# A minibinder against a DUF2384 protein from Duganella

The target was a DUF2384 domain-containing protein from Duganella, possibly a single domain of it.

Target sequence: MCNDEDYRAARERTIKKMLNMCEWLTHDALVERIGQPWAEEAIVQWETEQRIFSIPSEDGKLYPRFQFDETMKPVLVIKDILALLAKDDSIAIAAWFIFKNGWIEKIVDGKIVSVAPMHALEDREAVLAAARNERGTHFA

The site combined an N-terminal helix, a central loop and the C-terminal segment. An 86-residue minibinder was modelled against it.

Starting binder sequence: GSIDVKAELDKDGNLVVEVYNLPSDNYKIGIWILDLDKEESVPVTKEAEYEYDKKKKIAKVVIPKDKSKVKKGEMIMVPVRPRKKQ

Computed backbone of the complex, before any changes:
Amino acid sequence: MCNDEDYRAARERTIKKMLNMCEWLTHDALVERIGQPWAEEAIVQWETEQRIFSIPSEDGKLYPRFQFDETMKPVLVIKDILALLAKDDSIAIAAWFIFKNGWIEKIVDGKIVSVAPMHALEDREAVLAAARNERGTHFA
Amino acid sequence: GSIDVKAELDKDGNLVVEVYNLPSDNYKIGIWILDLDKEESVPVTKEAEYEYDKKKKIAKVVIPKDKSKVKKGEMIMVPVRPRKKQ
């Protein structure tokens, strides 16, 4: 028996949930979607410059689709968000983007509703304010 | 130094959260957990009571096991923000 096994199982449940909540691209799929000869070098550069992030998986890195715009280039605000979050754990970073957390609200049909940060990236001021307030996403 | 957070369960299952590099005790500290079924974070507490060590600049929150309901490996979120009246 080991407490690390319970930790790993709980963490895996969260990861599996997130994988079903938005689109994720393997490295090869991302390269193919960019469709340019410079794609592999650009992905390395963007990750090194913290303009995008990935999570580890058994098949290599997975990249959430929401961090890329319609031309498959990094959404500009992602870099600023990652700098504000300043987390070493990529799964915690992903969770911050994917789950509704009450920091960001939108008006839908005249009603105020909470939205996950991944769905509010066009509202630069709102997502940056939300990122400034979030300091601790951890697996217990 | 930016504000940083460490959280863990102690041997009795109580949730212990430490907030480092906290400049003063004029901050609100919330503790939220992920509800995977609802696909959202839900509060354990929106504003925790905490002990603050002025010299070390560390805040410490202890939430009893029967109040937190956090299990090993579950994700918690610890928003830390200034109180508005400062």
């Amino acid at each position: 028996m080991c407490n690390d096994e319970d930790y790993r199982a709980a963490r895996e449940r969260t990861i599996k949930k997130m994988l079903n909540m938005c689109e994720w691209l393997t490295h090869d799929a991302l390269v193919e979607r960019i469709g340019q000869p410079w794609a592999e070098e650009a992905i390395v550069q963007w990750e090194t410059e913290q303009r995008i992030f990935s999570i580890p998986s058994e098949d290599g890195k997975l990249y959430p689709r929401f961090q890329f715009d319609e031309t498959m280039k990094p959404v500009l605000v992602i870099k600023d968000i990652l700098a504000l979050l300043a987390k070493d754990d990529s799964i915690a970073i992903a969770a911050w983007f994917i789950f509704k957390n009450g920091w960001i609200e939108k008006i839908v049909d005249g009603k105020i509703v909470s939205v996950a940060p991944m769905h509010a990236l066009e509202d630069r001021e709102a997502v940056l304010a939300a990122a400034r307030n979030e300091r601790g996403t951890h697996f217990a | 130094g930016s504000i940083d957070v460490k959280a863990e369960l102690d041997k009795d299952g109580n949730l212990v959260v430490e907030v480092y590099n906290l400049p003063s005790d004029n901050y609100k500290i919330g503790i939220w957990i992920l509800d995977l079924d609802k696909e959202e974070s839900v509060p354990v507490t929106k504003e925790a009571e905490y002990e603050y060590d002025k010299k070390k600049k560390i805040a410490k929150v202890v939430i009893p096991k029967d109040k937190s309901k956090v299990k090993k490996g579950e994700m918690i979120m610890v928003p830390v923000r200034p109180r508005k009246k400062q």

Initially, binder strand 7 formed backbone hydrogen bonds along the target's C-terminal segment, while strand 4 met target K100 in the loop and K17 and M21 on the helix.

All structures and binding outcomes here were predicted by computation, and none came from an assay. Each mutant was made from, and compared with, the best design so far, called the template. Changes were carried forward only when a mutant became the template.

## 1. L34P/E40R

L34P/E40R underperformed the starting design by a wide margin in silico. Binder L34, in strand 3, had rested against target F99, while E40 in strand 4 only grazed target F99 and K100. The mutant could not be placed reliably. Proline may have disrupted the strand, but its effect could not be separated from the charge reversal.

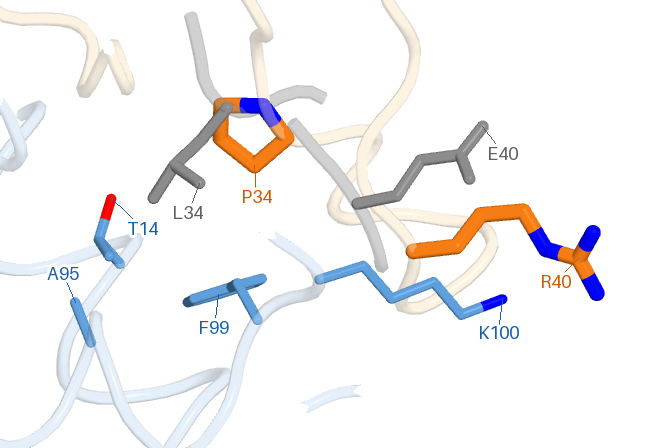
L34P/E40R is shown with old side chains in gray, new ones in orange, and target T14, A95, F99 and K100 in blue. These views use one predicted model apiece and draw its polar contacts as dashes; the description keeps to bonds found in a majority of the models.

## 2. I3L/E39D

I3L/E39D roughly matched the template in silico and was not kept. Leucine in the binder's N-terminal loop touched target R135 as isoleucine had. Binder D39 preserved the salt bridge to target K17 and the contact with M21, suggesting that a shorter acid could serve.

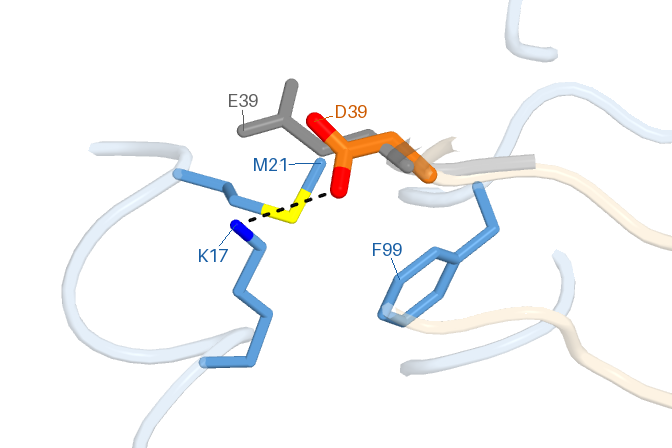
E39D is shown with target K17, M21 and F99.

## 3. P79N

P79N outperformed the template in silico and replaced it. This strand 7 position kept its contact with target W103 and added N133. Elsewhere, binder E39 gained a backbone hydrogen bond to target K100, although binder S41 lost a bond to that residue. Proline restricts the backbone and lacks an amide hydrogen, so its removal may have let the strand settle more favorably.

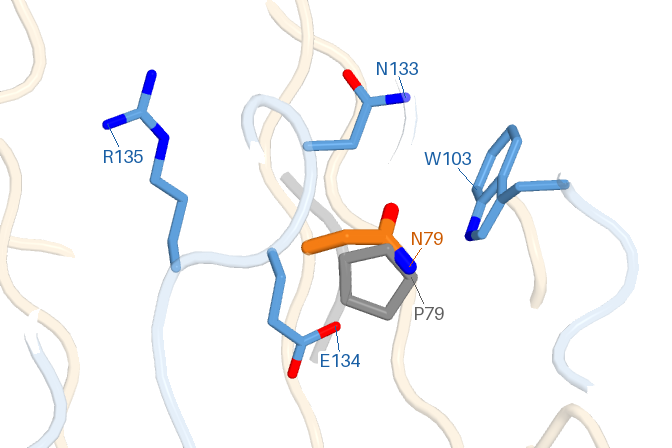
P79N is shown beside target W103, N133, E134 and R135.

## 4. M77R

In silico, M77R underperformed. Binder M77 in strand 7 had lain against target T137; arginine instead reached target W96 and N101 and formed a salt bridge with E134. The new ion pair apparently did not repay the cost of putting a charge where methionine had fitted.

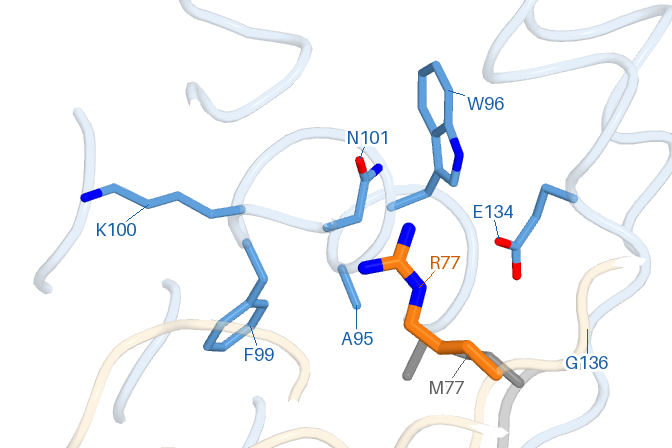
M77R is shown among target residues including W96, N101 and E134.

## 5. M75V/V80D

The double mutant M75V/V80D underperformed in silico. Binder M75, in the loop before strand 7, had touched target I91, A95, T137 and F139, whereas the shorter valine reached only F139. Binder D80 kept the backbone bond to target N133 and added a salt bridge to R135. Lost nonpolar contact may have outweighed that gain, though neither change was tested alone.

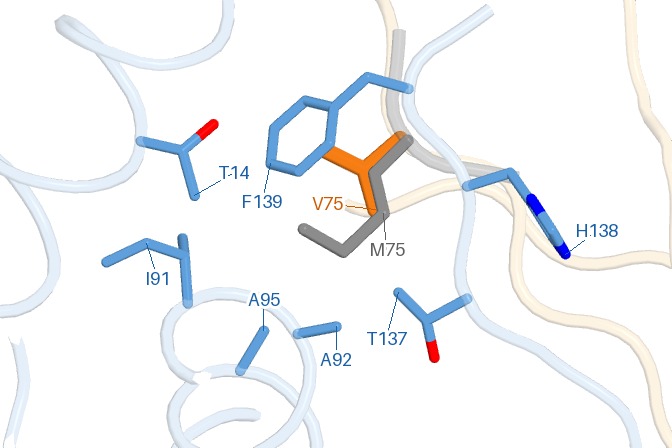
M75V is shown with target residues including I91, A95, T137 and F139.

## 6. L34M

L34M underperformed the template in silico. Methionine still met target F99, but strand 7 lost contacts, including the backbone bond between binder V80 and target N133. Leucine's compact, branched shape may have supported the neighboring interface better.

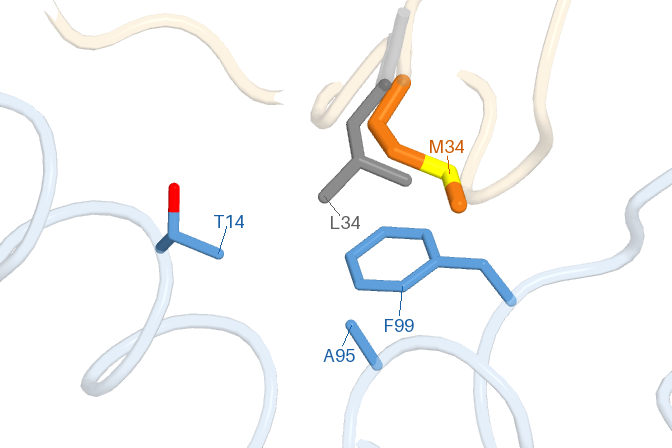
L34M is shown near target T14, A95 and F99.

## 7. G73Q/V80H

G73Q/V80H outperformed the template by a wide margin in silico, and both changes were carried forward with P79N. The binder shifted on the target. Its loop residue 73 exchanged a backbone bond with target A140 for one with R13. In strand 7, residue 80 left target N133 and R135 to pair with the backbone of G136 and lie against H138. Binder L34 also gained target F139.

The strand had thus changed register along the target's C-terminal segment. That realignment plausibly explained the gain, but neither change could be credited individually.

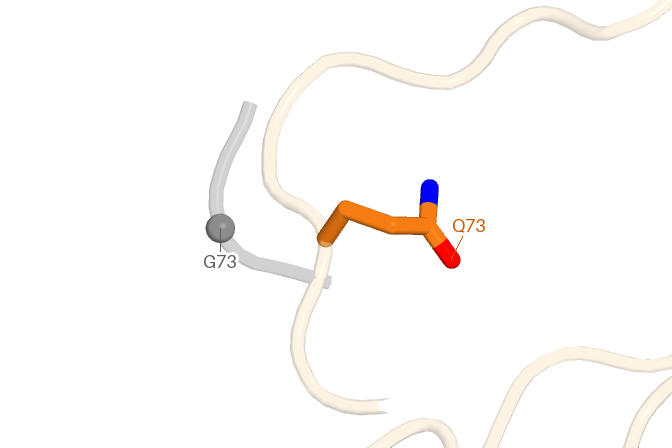
G73Q is shown with the old binder laid onto the new pose.

## 8. L34Y

Against the new template, L34Y underperformed in silico. Tyrosine retained leucine's contacts with target F99 and F139 and added A95, so the contacts alone did not explain the result. As with methionine, the side chain's shape may have suited this nonpolar patch less well.

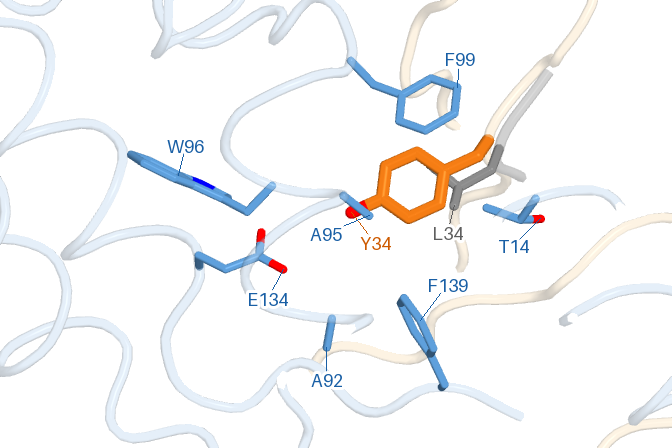
L34Y is shown among target residues including A95, F99 and F139.

## 9. N79G

N79G came out about level with the template in silico, and asparagine stayed. Binder N79 had hydrogen-bonded to target T137 and the backbone of R135, whereas glycine only brushed G136 and T137. Those bonds therefore seemed dispensable in this pose, and the earlier benefit of P79N may have come mainly from removing proline.

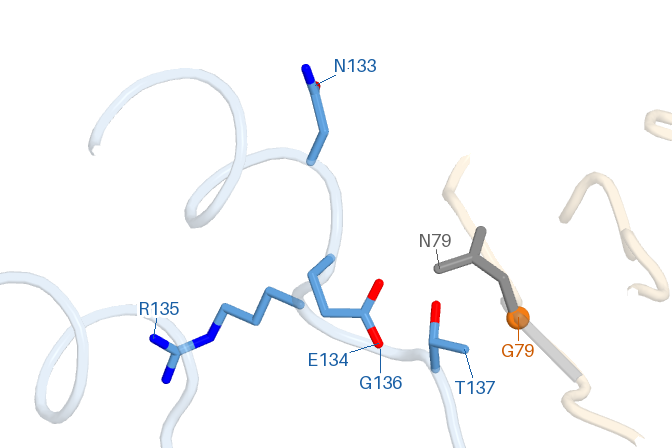
N79G is shown alongside target N133 through T137.

## 10. E39F/I76T

E39F/I76T underperformed heavily in silico. Binder E39 had formed a salt bridge with target K17, and binder I76 in strand 7 had paired with the backbone of target A140. No dependable binding arrangement emerged for the mutant. Loss of the acid was a plausible cause, although threonine could have contributed.

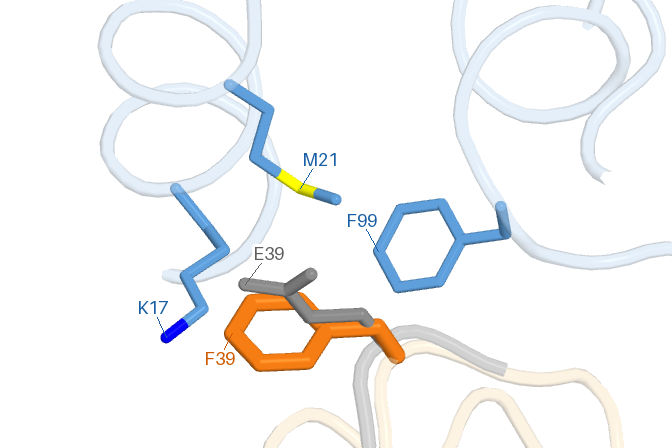
E39F is shown with target K17, M21 and F99.

## 11. E39W

The single change E39W greatly underperformed in silico. The binder's placement again became uncertain. Glutamate had lain against target K17 and M21 while complementing the lysine's charge, a role that a bulky, neutral ring presumably could not fill.

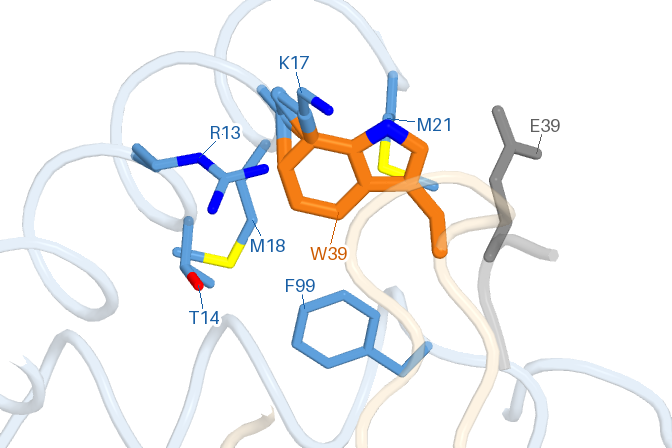
E39W is shown near target residues including K17, M18, M21 and F99.

## 12. E40N

With E40N, the binder underperformed in silico. Asparagine touched target K100 as glutamate had, but binder N79 lost its hydrogen bond to target T137, and binder H80 its backbone pairing with target G136. New contacts with target W103 apparently did not offset this loosening of strand 7.

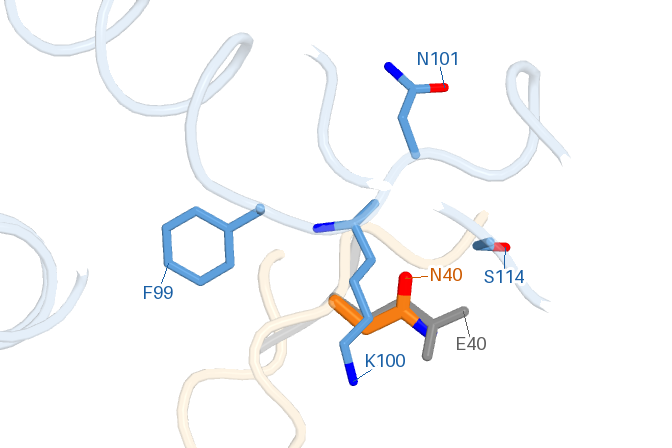
E40N is shown beside target F99, K100, N101 and S114.

## 13. I76M

I76M outperformed the template in silico and became its successor. Methionine kept the same backbone bond to target A140. Nearby, binder M75 gained contact with A140, and binder K72 approached target R13 despite their like charges. An unbranched side chain may have eased the start of strand 7, but the contacts gave no clear explanation.

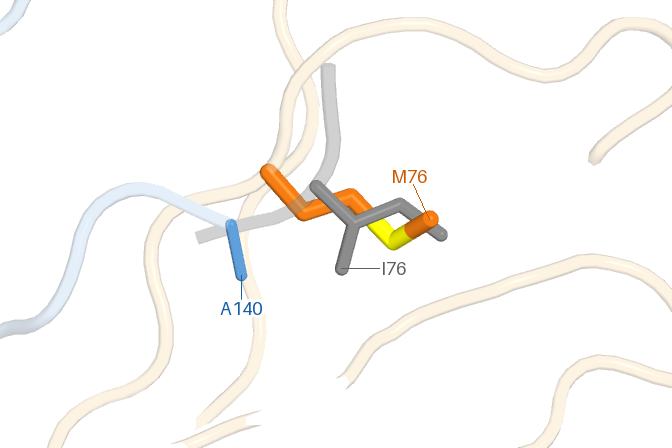
I76M is shown with target A140.

## 14. V78P/N79E

V78P/N79E underperformed by a large margin in silico. The binder shifted, and its residue 78 lost backbone pairing with target H138, touching Y7 instead. Binder residue 79 gave up hydrogen bonds to target R135, G136 and T137 and brought a negative charge near E134. Both proline's missing amide hydrogen and charge repulsion could have been responsible.

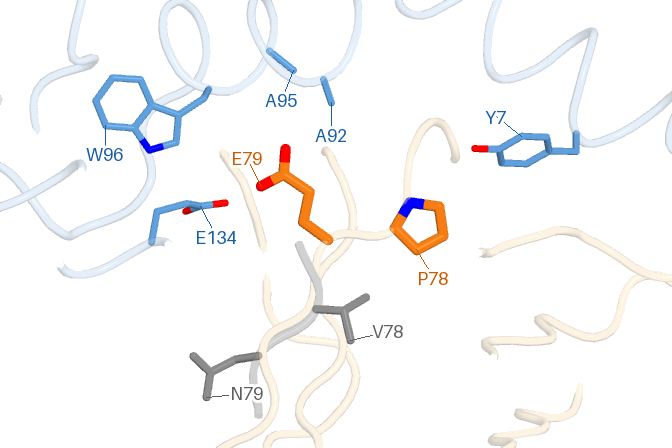
V78P/N79E is shown with the old binder laid onto the new pose, near target residues including Y7, W96 and E134.

## 15. E39R

In silico, the charge reversal E39R severely underperformed. Arginine retained the contact with target M21 and the backbone bond to K100, but the salt bridge to target K17 gave way to neighboring positive charges. Alongside the tolerated aspartate and the unfavorable tryptophan, this pointed to negative charge as the main requirement at binder position 39.

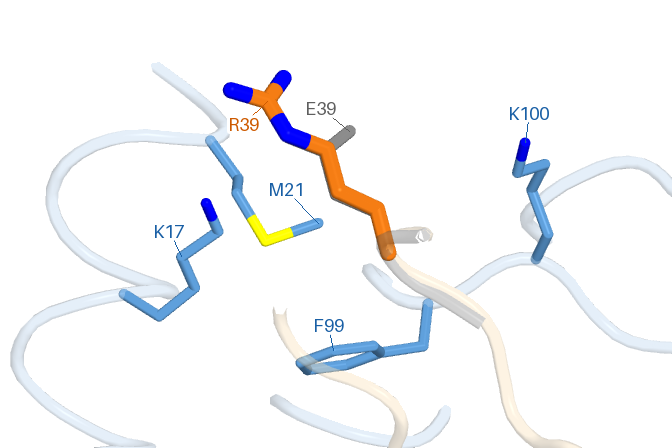
E39R is shown with target K17, M21, F99 and K100.

## 16. E40D

E40D markedly underperformed in silico, falling far behind the template. Aspartate preserved both the charge and the contact with target K100, while binder M75 lost target A140 and gained T14. These modest differences did not explain so large an effect. Since asparagine was also shorter and also underperformed, glutamate's length or greater suitability for a strand may have mattered.

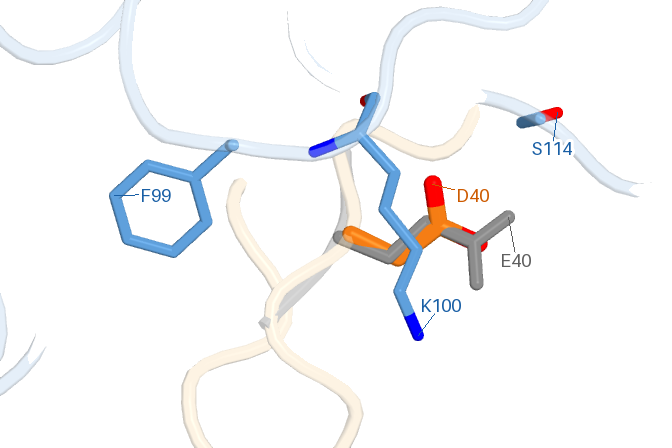
E40D is shown beside target F99, K100 and S114.

## 17. E8H

The E8H mutant underperformed in silico. Binder E8, in strand 1, had hydrogen-bonded to target N3, whereas histidine made only glancing contact with target C2. The salt bridge between binder E74 and target R13 also disappeared, so the cost may have been partly indirect.

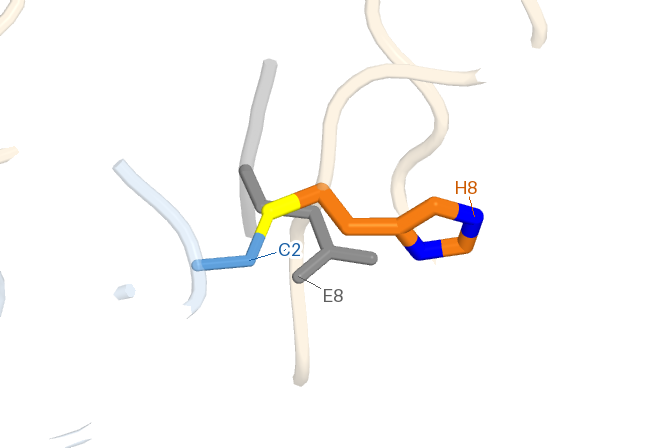
E8H is shown near target C2, with the old binder laid onto the new pose.

## 18. S41D/M75Q

S41D/M75Q greatly underperformed the template in silico. Binder residue 41 in strand 4 kept its backbone bond to target K100 but now placed an acid near target E134. Binder M75 had touched target Y7, A10, R11, F139 and A140, of which glutamine retained only R11 and F139. Repulsion, lost nonpolar contact or both could have explained the decline.

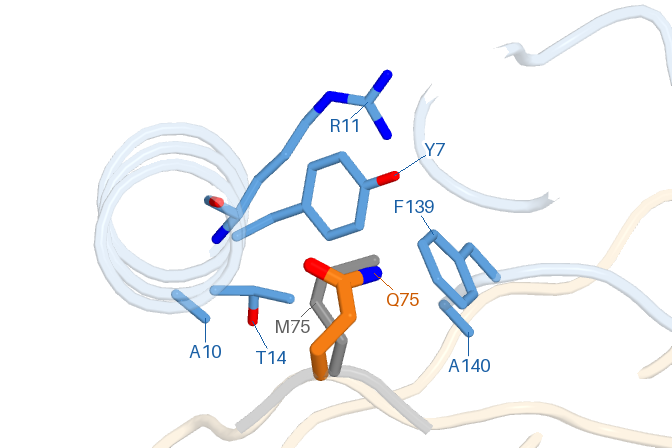
M75Q is shown among target Y7, A10, R11, T14, F139 and A140.

## 19. E74S

E74S underperformed in silico. Glutamate in this binder loop had formed a salt bridge with target R13, while serine scarcely reached target A10. Binder E8 also lost its hold on target N3. These interactions had disappeared together with E8H too, suggesting that they supported one another.

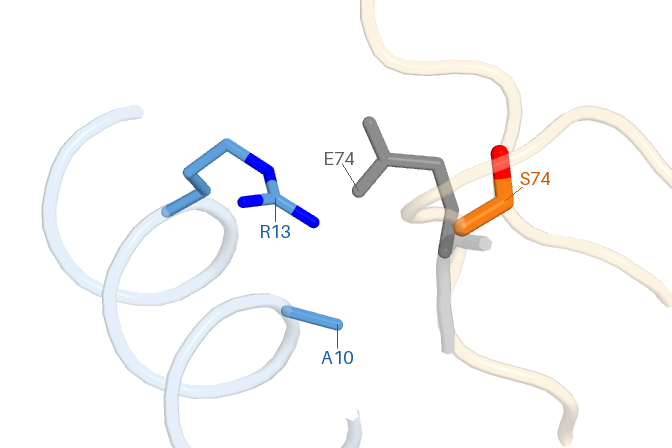
E74S is shown with target A10 and R13.

## The resulting design and the target's preferences

The best design was mutant 13, carrying G73Q/I76M/P79N/V80H. It far outperformed the starting binder in silico, and its interface was predicted with confidence.

Final binder sequence: GSIDVKAELDKDGNLVVEVYNLPSDNYKIGIWILDLDKEESVPVTKEAEYEYDKKKKIAKVVIPKDKSKVKKQEMMMVNHRPRKKQ

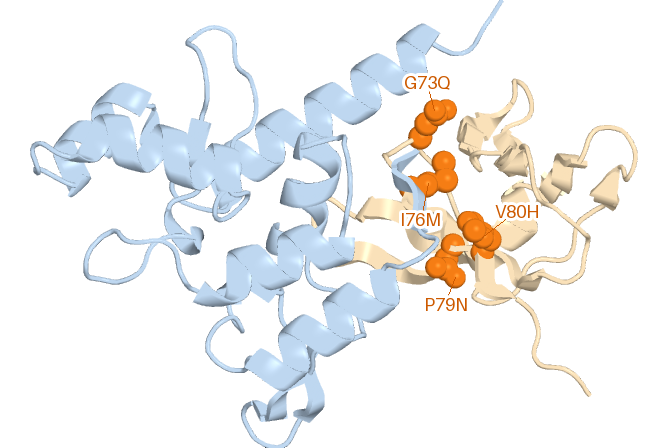
The whole final complex is shown with the target in pale blue, the binder in pale orange, and side chains that differ from the start as orange spheres.

The predictions favored a binder strand paired along the target's C-terminal segment, with the backbones of binder M76, V78 and H80 meeting target A140, H138 and G136, respectively. This register arrived with Q73 and H80 together, and within it methionine was preferred to isoleucine at position 76. Binder position 79 accepted asparagine or glycine.

Around that strand, the models favored nonpolar side chains: binder L34 against target F99 and F139, binder M75 between the target's helix and C-terminus, and binder M77 against target T137 and F139. The evidence for M75 came only from double mutants. Acids were favored at particular binder positions: glutamate or aspartate at 39 for target K17, and glutamate at 40, 74 and 8 for target K100, R13 and N3, respectively.

The predictions disfavored an aromatic or positive residue at binder position 39, shorter side chains at 40, methionine or tyrosine at 34, and arginine at 77. Double mutants also cautioned, less directly, against prolines within the interface strands and acids close to target E134.